The target is the Tail specific protease N-terminal domain-containing protein from Sphingobacteriaceae.

Target sequence: MKKLLLMLLLTGAVVLPSFSQTLPRMDRYDLETEEGVIDADSIALPLAEYLFKVPAIKDDPARLRAMNFLNKWMEETPSFEFILDEDIMANFEEDRDITDLYMAALTKYQLQNPDIEDDRKISIGALKLLLDYADNDDNFVLLRDDMSRLMVAYKEGKLEQAL

Starting minibinder sequence: NNMSPKQKLRPIRKALLRVQIAETEERIAEMEEILDRLEDEMEAAFEAGDTALLARLAAAYQYHYTIYLQDIADLAENRRQLAQ

Here is the predicted structure of the unmutated complex.
């Protein structure tokens, strides 16, 4: 009796709308149609910027939704072509967390630098963006082996020589 | 290798979906445990007549329940995309 009454009260409270405000609303965009993917071009940069303004906490649903949205959009948008530099990717290809951050960095750098057409320059610019983010201890990014080596080289002004 | 740039992105996205699904399943299980504990604590606070504690517990329940519903929706969507 008391549990049933409590459940009914909670059921009534559940009808209340959610007011969470964590990042741009991705649910307004239909990534199942070409027009919807093109419409989503407008939030790709805000989403990538969000990812570099919040700590890299693994169990953060907002980060996971943003990364999933960006990866689908990057694959499907006709408006941009994102080139993966295999020599750069090899430094973290088994690290899912770093790979996902790099994909967001690639989106951010390329959209912020539309006049740069050199794929290698774009790829290095994205890598520098990721390394700057990782260099802040408050972001909780863990760098392994090759990425730790690249960070040291980057801080010495020798990143491109180390690639 | 004749893979287009977009074809090279696809396996990366699929790997992300698999990781996200596993992490979301784990969080859903954790949220169910939290919600069960909060229901028991709310029942006890109600029986004790502790209305201030009951109000705090109800707010905590609503917060976690909102996250739980989002995780359920995210899991369904990610499973749908992985199947494509």

All structures here are computer models, and each effect on binding is predicted from them rather than measured.

## Trial 1: V19A and D74E

V19A shortens a side chain on the binder's first helix that rests against target R96. On the second helix, D74E lengthens an aspartate that lies against target R65 and forms a salt bridge with it. Predicted binding is greatly reduced, and the starting design remains the parent sequence. The variant cannot be placed reliably on the target. Either arginine contact may be sensitive to side-chain size, but the two effects cannot be separated.

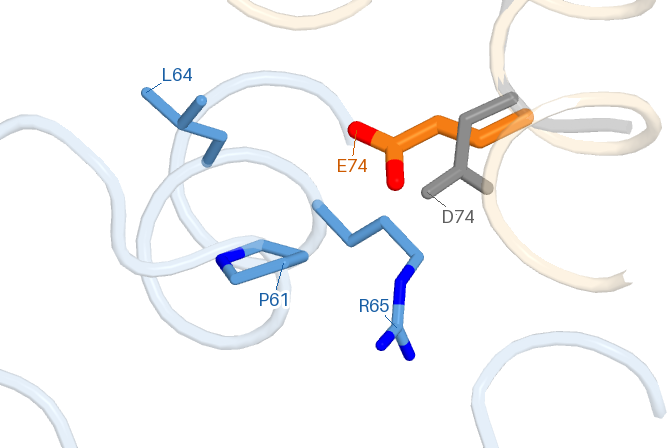
D74E is overlaid on the parent pose, with the old side chain in gray, the new one in orange, and target P61, L64 and R65 in blue. Here and below, any dashes link polar atoms that lie close in one sampled model; the discussion ignores those that don't recur across predictions.

## Trial 2: Q81L and Q84E

Near the binder's C-terminus, Q81L replaces a glutamine that grazes target K72, and Q84E replaces one that hydrogen-bonds to target E32. Computed binding goes down sharply, and neither mutation is kept. No dependable binding mode emerges. Repulsion between the new glutamate and target E32 is plausible, as is a poor fit of leucine in these charged surroundings.

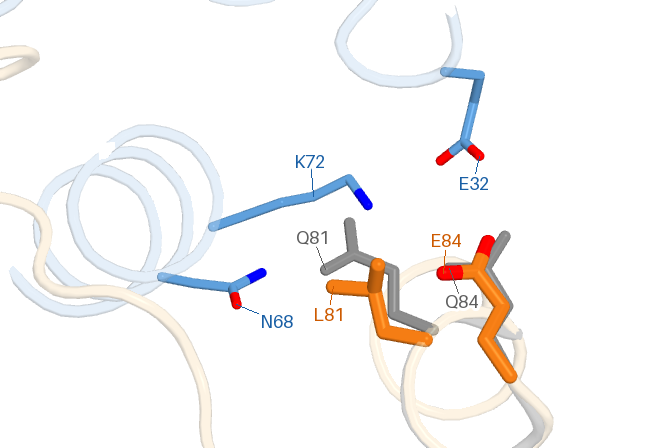
Q84E and Q81L are overlaid on the parent pose beside target E32, N68 and K72.

## Trial 3: L16S and E41Q

In the first helix, L16S removes a leucine packed against target R96 and D100, while E41Q neutralizes a residue with no stable target contact. Predicted affinity increases, and both mutations enter the parent sequence. Binder S16 hydrogen-bonds to target D100, whereas Q41 still has no lasting partner. A small hydroxyl group probably suits this charged patch better than a hydrophobic side chain, although E41Q may also contribute.

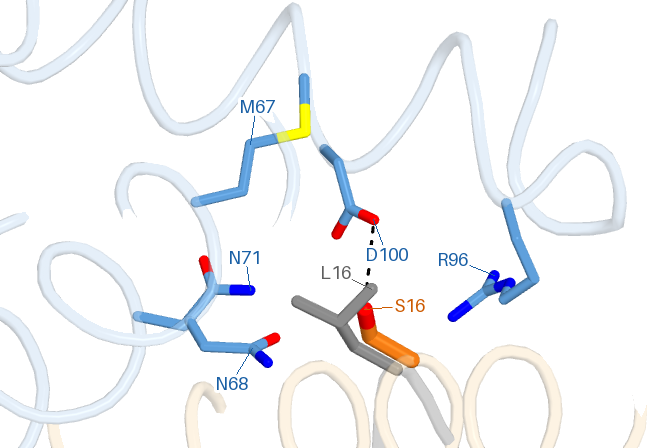
L16S is shown with target M67, N68, N71, R96 and D100.

## Trial 4: A22P and Q84K

A22P alters a first-helix position that makes no persistent contact, and Q84K replaces the terminal glutamine, now hydrogen-bonded to target E32 and K72. Predicted binding is improved, so both are carried forward. Binder K84 forms a salt bridge with target E32, though it also sits near the like charge of target K72. Binder P22 gains no steady contact, but elsewhere binder E43 and D74 pick up packing against target K2 and R65, respectively. The salt bridge may explain the gain, or proline, which tends to bend helices, may shift how the binder sits.

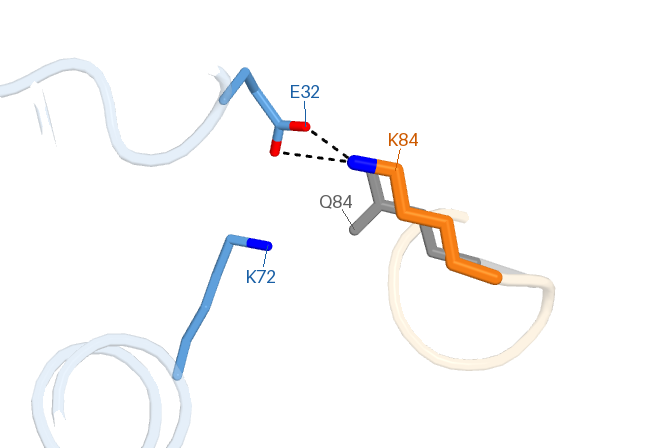
Q84K is shown beside target E32 and K72.

## Trial 5: A15K and V19E

A15K and V19E put charges at two first-helix positions that both lean on target R96. Predicted affinity decreases steeply, leaving the parent sequence as it was. The modelled complex is too uncertain to assign contacts. Small nonpolar residues may fit against the arginine more easily than longer, charged ones.

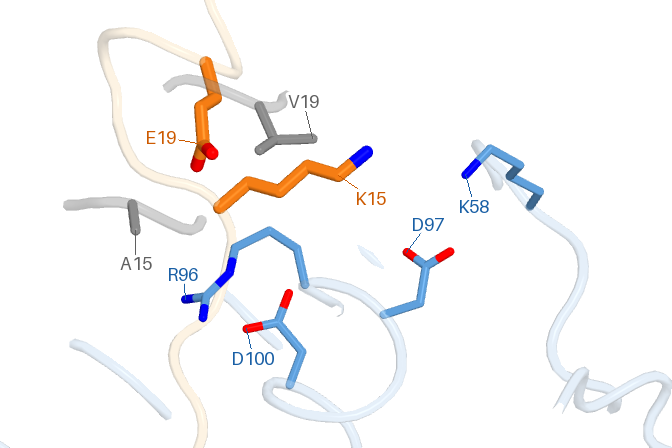
A15K and V19E are superimposed on the parent pose with target K58, R96, D97 and D100.

## Trial 6: L17T and M42W

L17T changes a first-helix leucine that only brushes target N68. Farther along that helix, M42W enlarges a methionine lying against target L10. The result is a large fall in computed binding, and the pair is discarded. With no trustworthy placement, the cause is uncertain: threonine may weaken the helix, or tryptophan may crowd the target's leucine-rich segment.

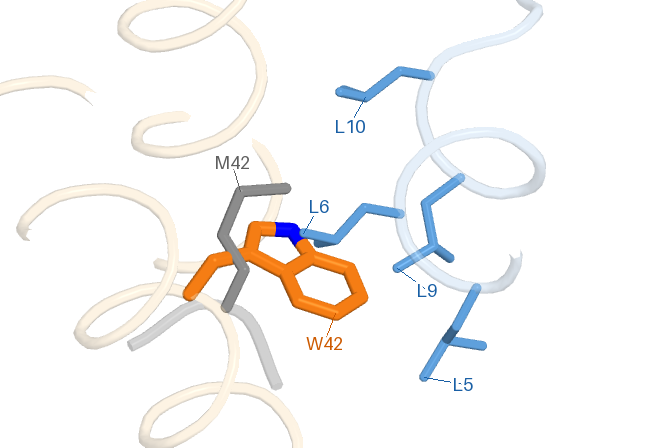
M42W is superimposed on the parent pose near target L5, L6, L9 and L10.

## Trial 7: V19E and I72L

V19E again replaces the valine beside target R96, this time with I72L at a second-helix position lacking steady target contact. Predicted binding is strongly reduced, and the parent sequence stands. The variant has no well-defined pose. Because I72L is conservative, suspicion falls on V19E: glutamate could in principle pair with arginine, but it seems a poor substitute for the valine's packing.

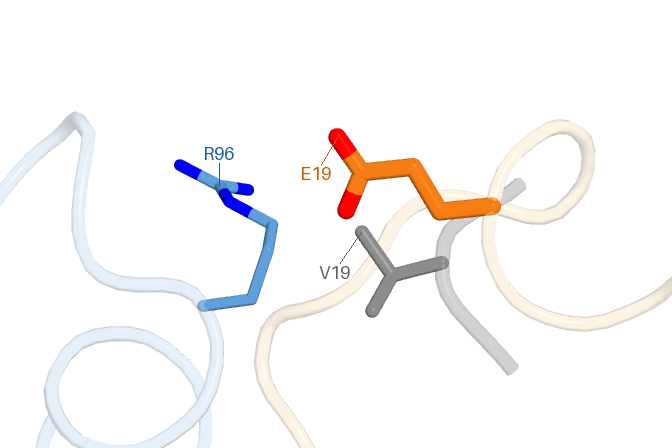
V19E is overlaid on the parent pose next to target R96.

## Trial 8: V19E and Q70E

Here V19E, at the contact with target R96, accompanies Q70E, which charges a second-helix glutamine in marginal contact with target R65. Computed binding drops far below that of the parent sequence, which is retained. The new contacts cannot be established. V19E has now given the same result with different partners, which strengthens the inference that it is poorly tolerated.

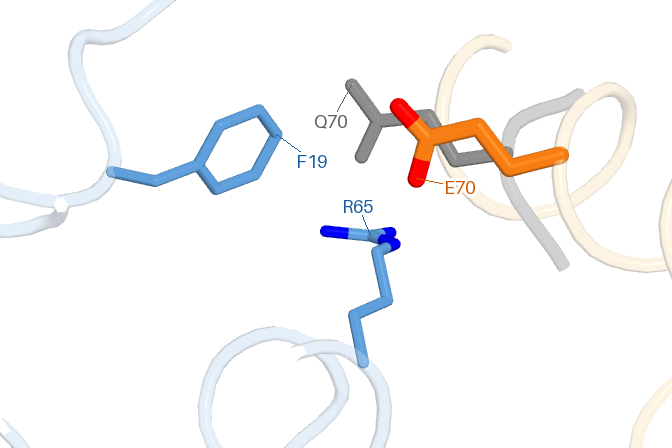
Q70E is overlaid on the parent pose with target F19 and R65.

## Trial 9: A15K and Q70E

A15K replaces the alanine against target R96, and Q70E replaces the glutamine at the edge of target R65. Together they cause a large decrease in predicted affinity and are not adopted. The binder's position is again unresolved. Lysine would bring bulk and positive charge close to target R96, a plausible penalty, though this pairing does not isolate it.

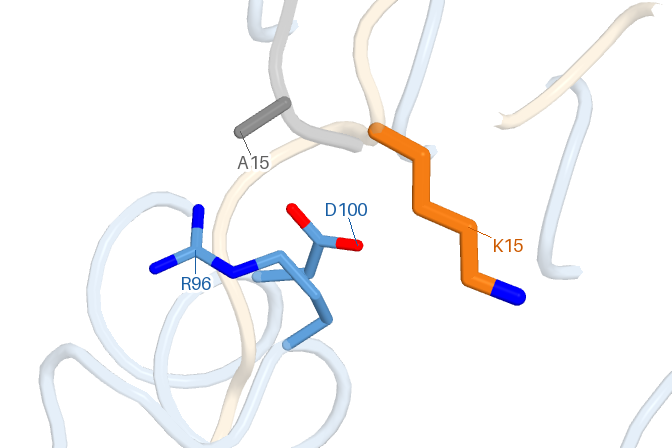
A15K is laid onto the parent pose beside target R96 and D100.

## Trial 10: T51S and R56K

T51S and R56K are conservative mutations of second-helix residues that make no consistent target contact. Predicted binding is essentially unchanged, and the parent sequence is kept. Neither new residue engages the target steadily, which probably explains the neutral result. Binder E43 gains a contact with target M1, without evident benefit.

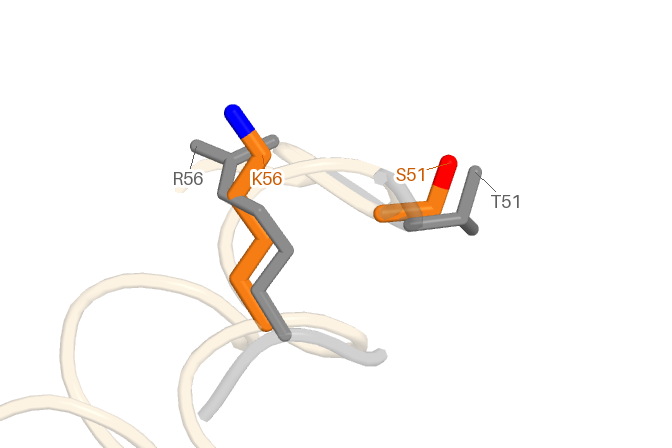
T51S and R56K are shown with no target residue near enough to draw.

## Trial 11: Q70S and Q81Y

Q70S shortens the glutamine that skims target R65. Q81Y replaces one that, in the current parent sequence, hydrogen-bonds to target E32 and K72 and packs against the latter. Computed binding goes down markedly, and both mutations are dropped.

Binder S70 remains in slight contact with target R65, while Y81 packs against and hydrogen-bonds to target E75 instead of the former partners. Binder I12 gains packing with target L84, and binder E77 a salt bridge with target K72. However, binder L9, N78 and R80 lose their respective contacts with target E75, N68 and E32. The bulky tyrosine may disrupt a polar network that the new contacts cannot replace, though Q70S could share responsibility.

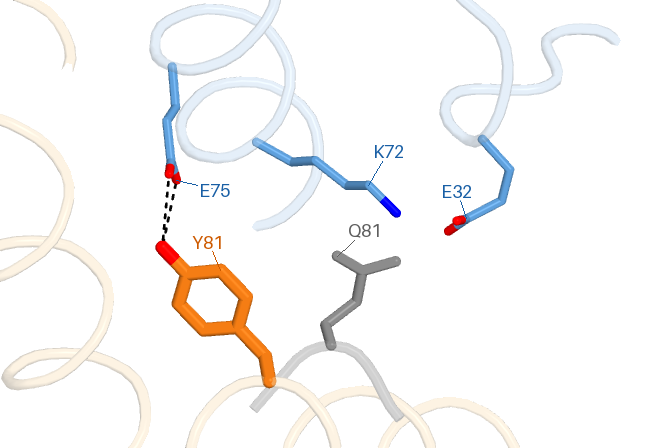
Q81Y is shown with target E32, K72 and E75.

## Trial 12: K6S and Q81L

K6S removes a first-helix lysine that hydrogen-bonds to the target backbone at M74, T77 and F80 and lies against target E75. Q81L removes the amide that bonds to target E32 and K72. Predicted affinity is much lower, so the parent sequence stays. No credible complex is obtained. Serine is probably too short to reach the same backbone groups, and a leucine side chain cannot form hydrogen bonds, so either loss could matter.

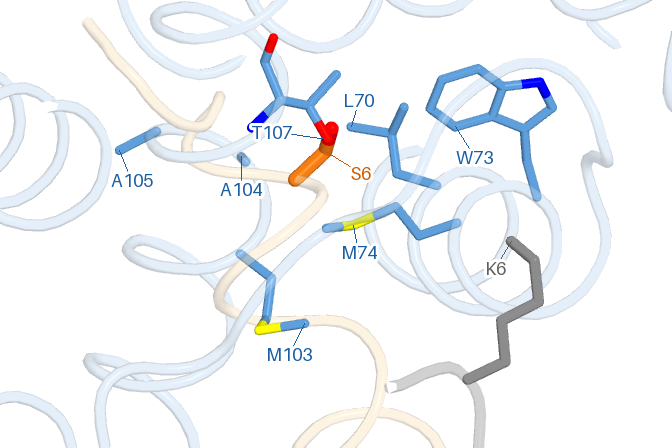
K6S is laid onto the parent pose, with target L70, W73, M74, M103, A104, A105 and T107 drawn.

## Trial 13: E33A and Q70E

E33A removes a first-helix charge with no regular target partner, and Q70E revisits the light contact with target R65. Computed binding stays about level, and neither mutation is carried forward. Binder E70 forms a salt bridge with target R65, binder A33 remains unengaged, and binder R27 gains packing against target P61. The salt bridge may do little more than repay the cost of desolvating its charges. This tolerance of Q70E points to V19E and A15K as the likelier causes in trials 8 and 9.

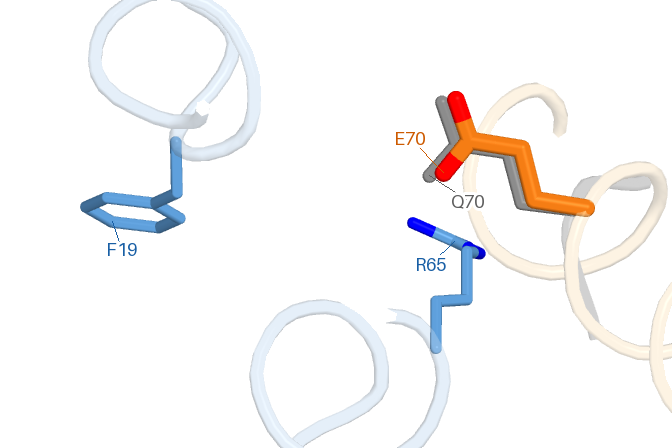
Q70E is shown near target F19 and R65.

## Trial 14: K8F and A15E

In the first helix, K8F replaces a lysine salt-bridged to target E86, and A15E replaces the alanine resting on target R96. A large reduction in predicted binding follows, and the variant is set aside. Binder F8 and E15 make only glancing contact with target L84 and R96, respectively. Binder K6 also loses its hydrogen bonds to the backbone of target M74 and F80, while binder M3 and Y61 gain packing with target L84 and L9. The lost polar contacts probably outweigh these gains. Both charges have now fared poorly at binder position 15, suggesting a preference for a small residue, although neither was tested alone.

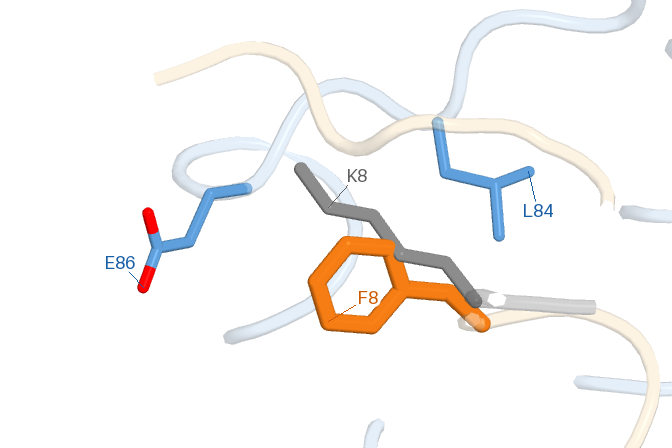
K8F is shown with target L84 and E86.

## Trial 15: K8R and L17N

K8R keeps the positive charge of the lysine paired with target E86, while L17N replaces the leucine that lightly touches target N68. Predicted affinity decreases greatly, and the parent sequence is unaltered. The variant's placement is too doubtful to reveal why. Arginine's geometry may not suit the salt bridge, or asparagine, like threonine earlier, may support the helix less well than leucine.

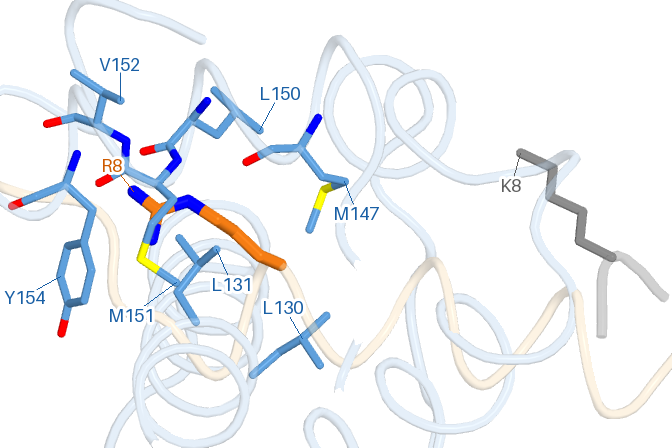
K8R is laid onto the parent pose, with target L130, L131, M147, L150, M151, V152 and Y154 drawn.

## The resulting design

The best design comes from trial 4 and carries L16S, A22P, E41Q and Q84K. Its predicted binding is greatly improved over the start, and its interface is modelled with confidence.

Final sequence: NNMSPKQKLRPIRKASLRVQIPETEERIAEMEEILDRLEDQMEAAFEAGDTALLARLAAAYQYHYTIYLQDIADLAENRRQLAK

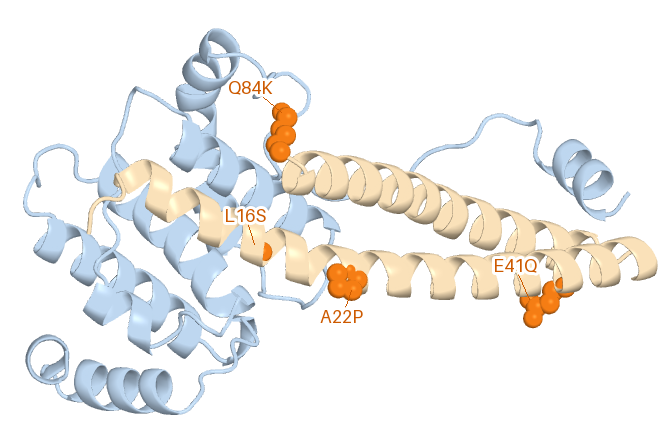
The final complex is shown with the target in pale blue, the binder in pale orange, and side chains that differ from the start as orange spheres.

The predictions favor a first helix that begins with positive and nonpolar side chains. Binder K6 reaches the target backbone at M74, T77 and F80, binder K8 pairs with target E86, and binder R10 and R13 pair with target E75. Binder P5, L9 and I12 cover target I83, M74, L84 and M103. Of these binder positions, only 6 and 8 were varied, and lysine remains the favored choice at both. Near target R96 and D100, the models favor small uncharged residues: nonpolar binder A15 and V19 for packing, and S16 for a hydrogen bond. Farther along, binder M42, F46 and Y61 offer a hydrophobic surface to target L5 and L10.

On the second helix, the favored contacts are mostly polar. Binder D74 pairs with target R65 and binder N78 bonds to target N68, while binder R80, Q81 and K84 surround target E32 with positive charge and hydrogen-bond donors.

The predictions argue against charges at binder positions 15 and 19, and against leucine or tyrosine at 81. More tentatively, they disfavor alanine at 19, polar residues of low helix propensity at 17, tryptophan at 42, and glutamate at 74 or 84. Because every mutation was tested alongside another, each of these preferences remains an inference.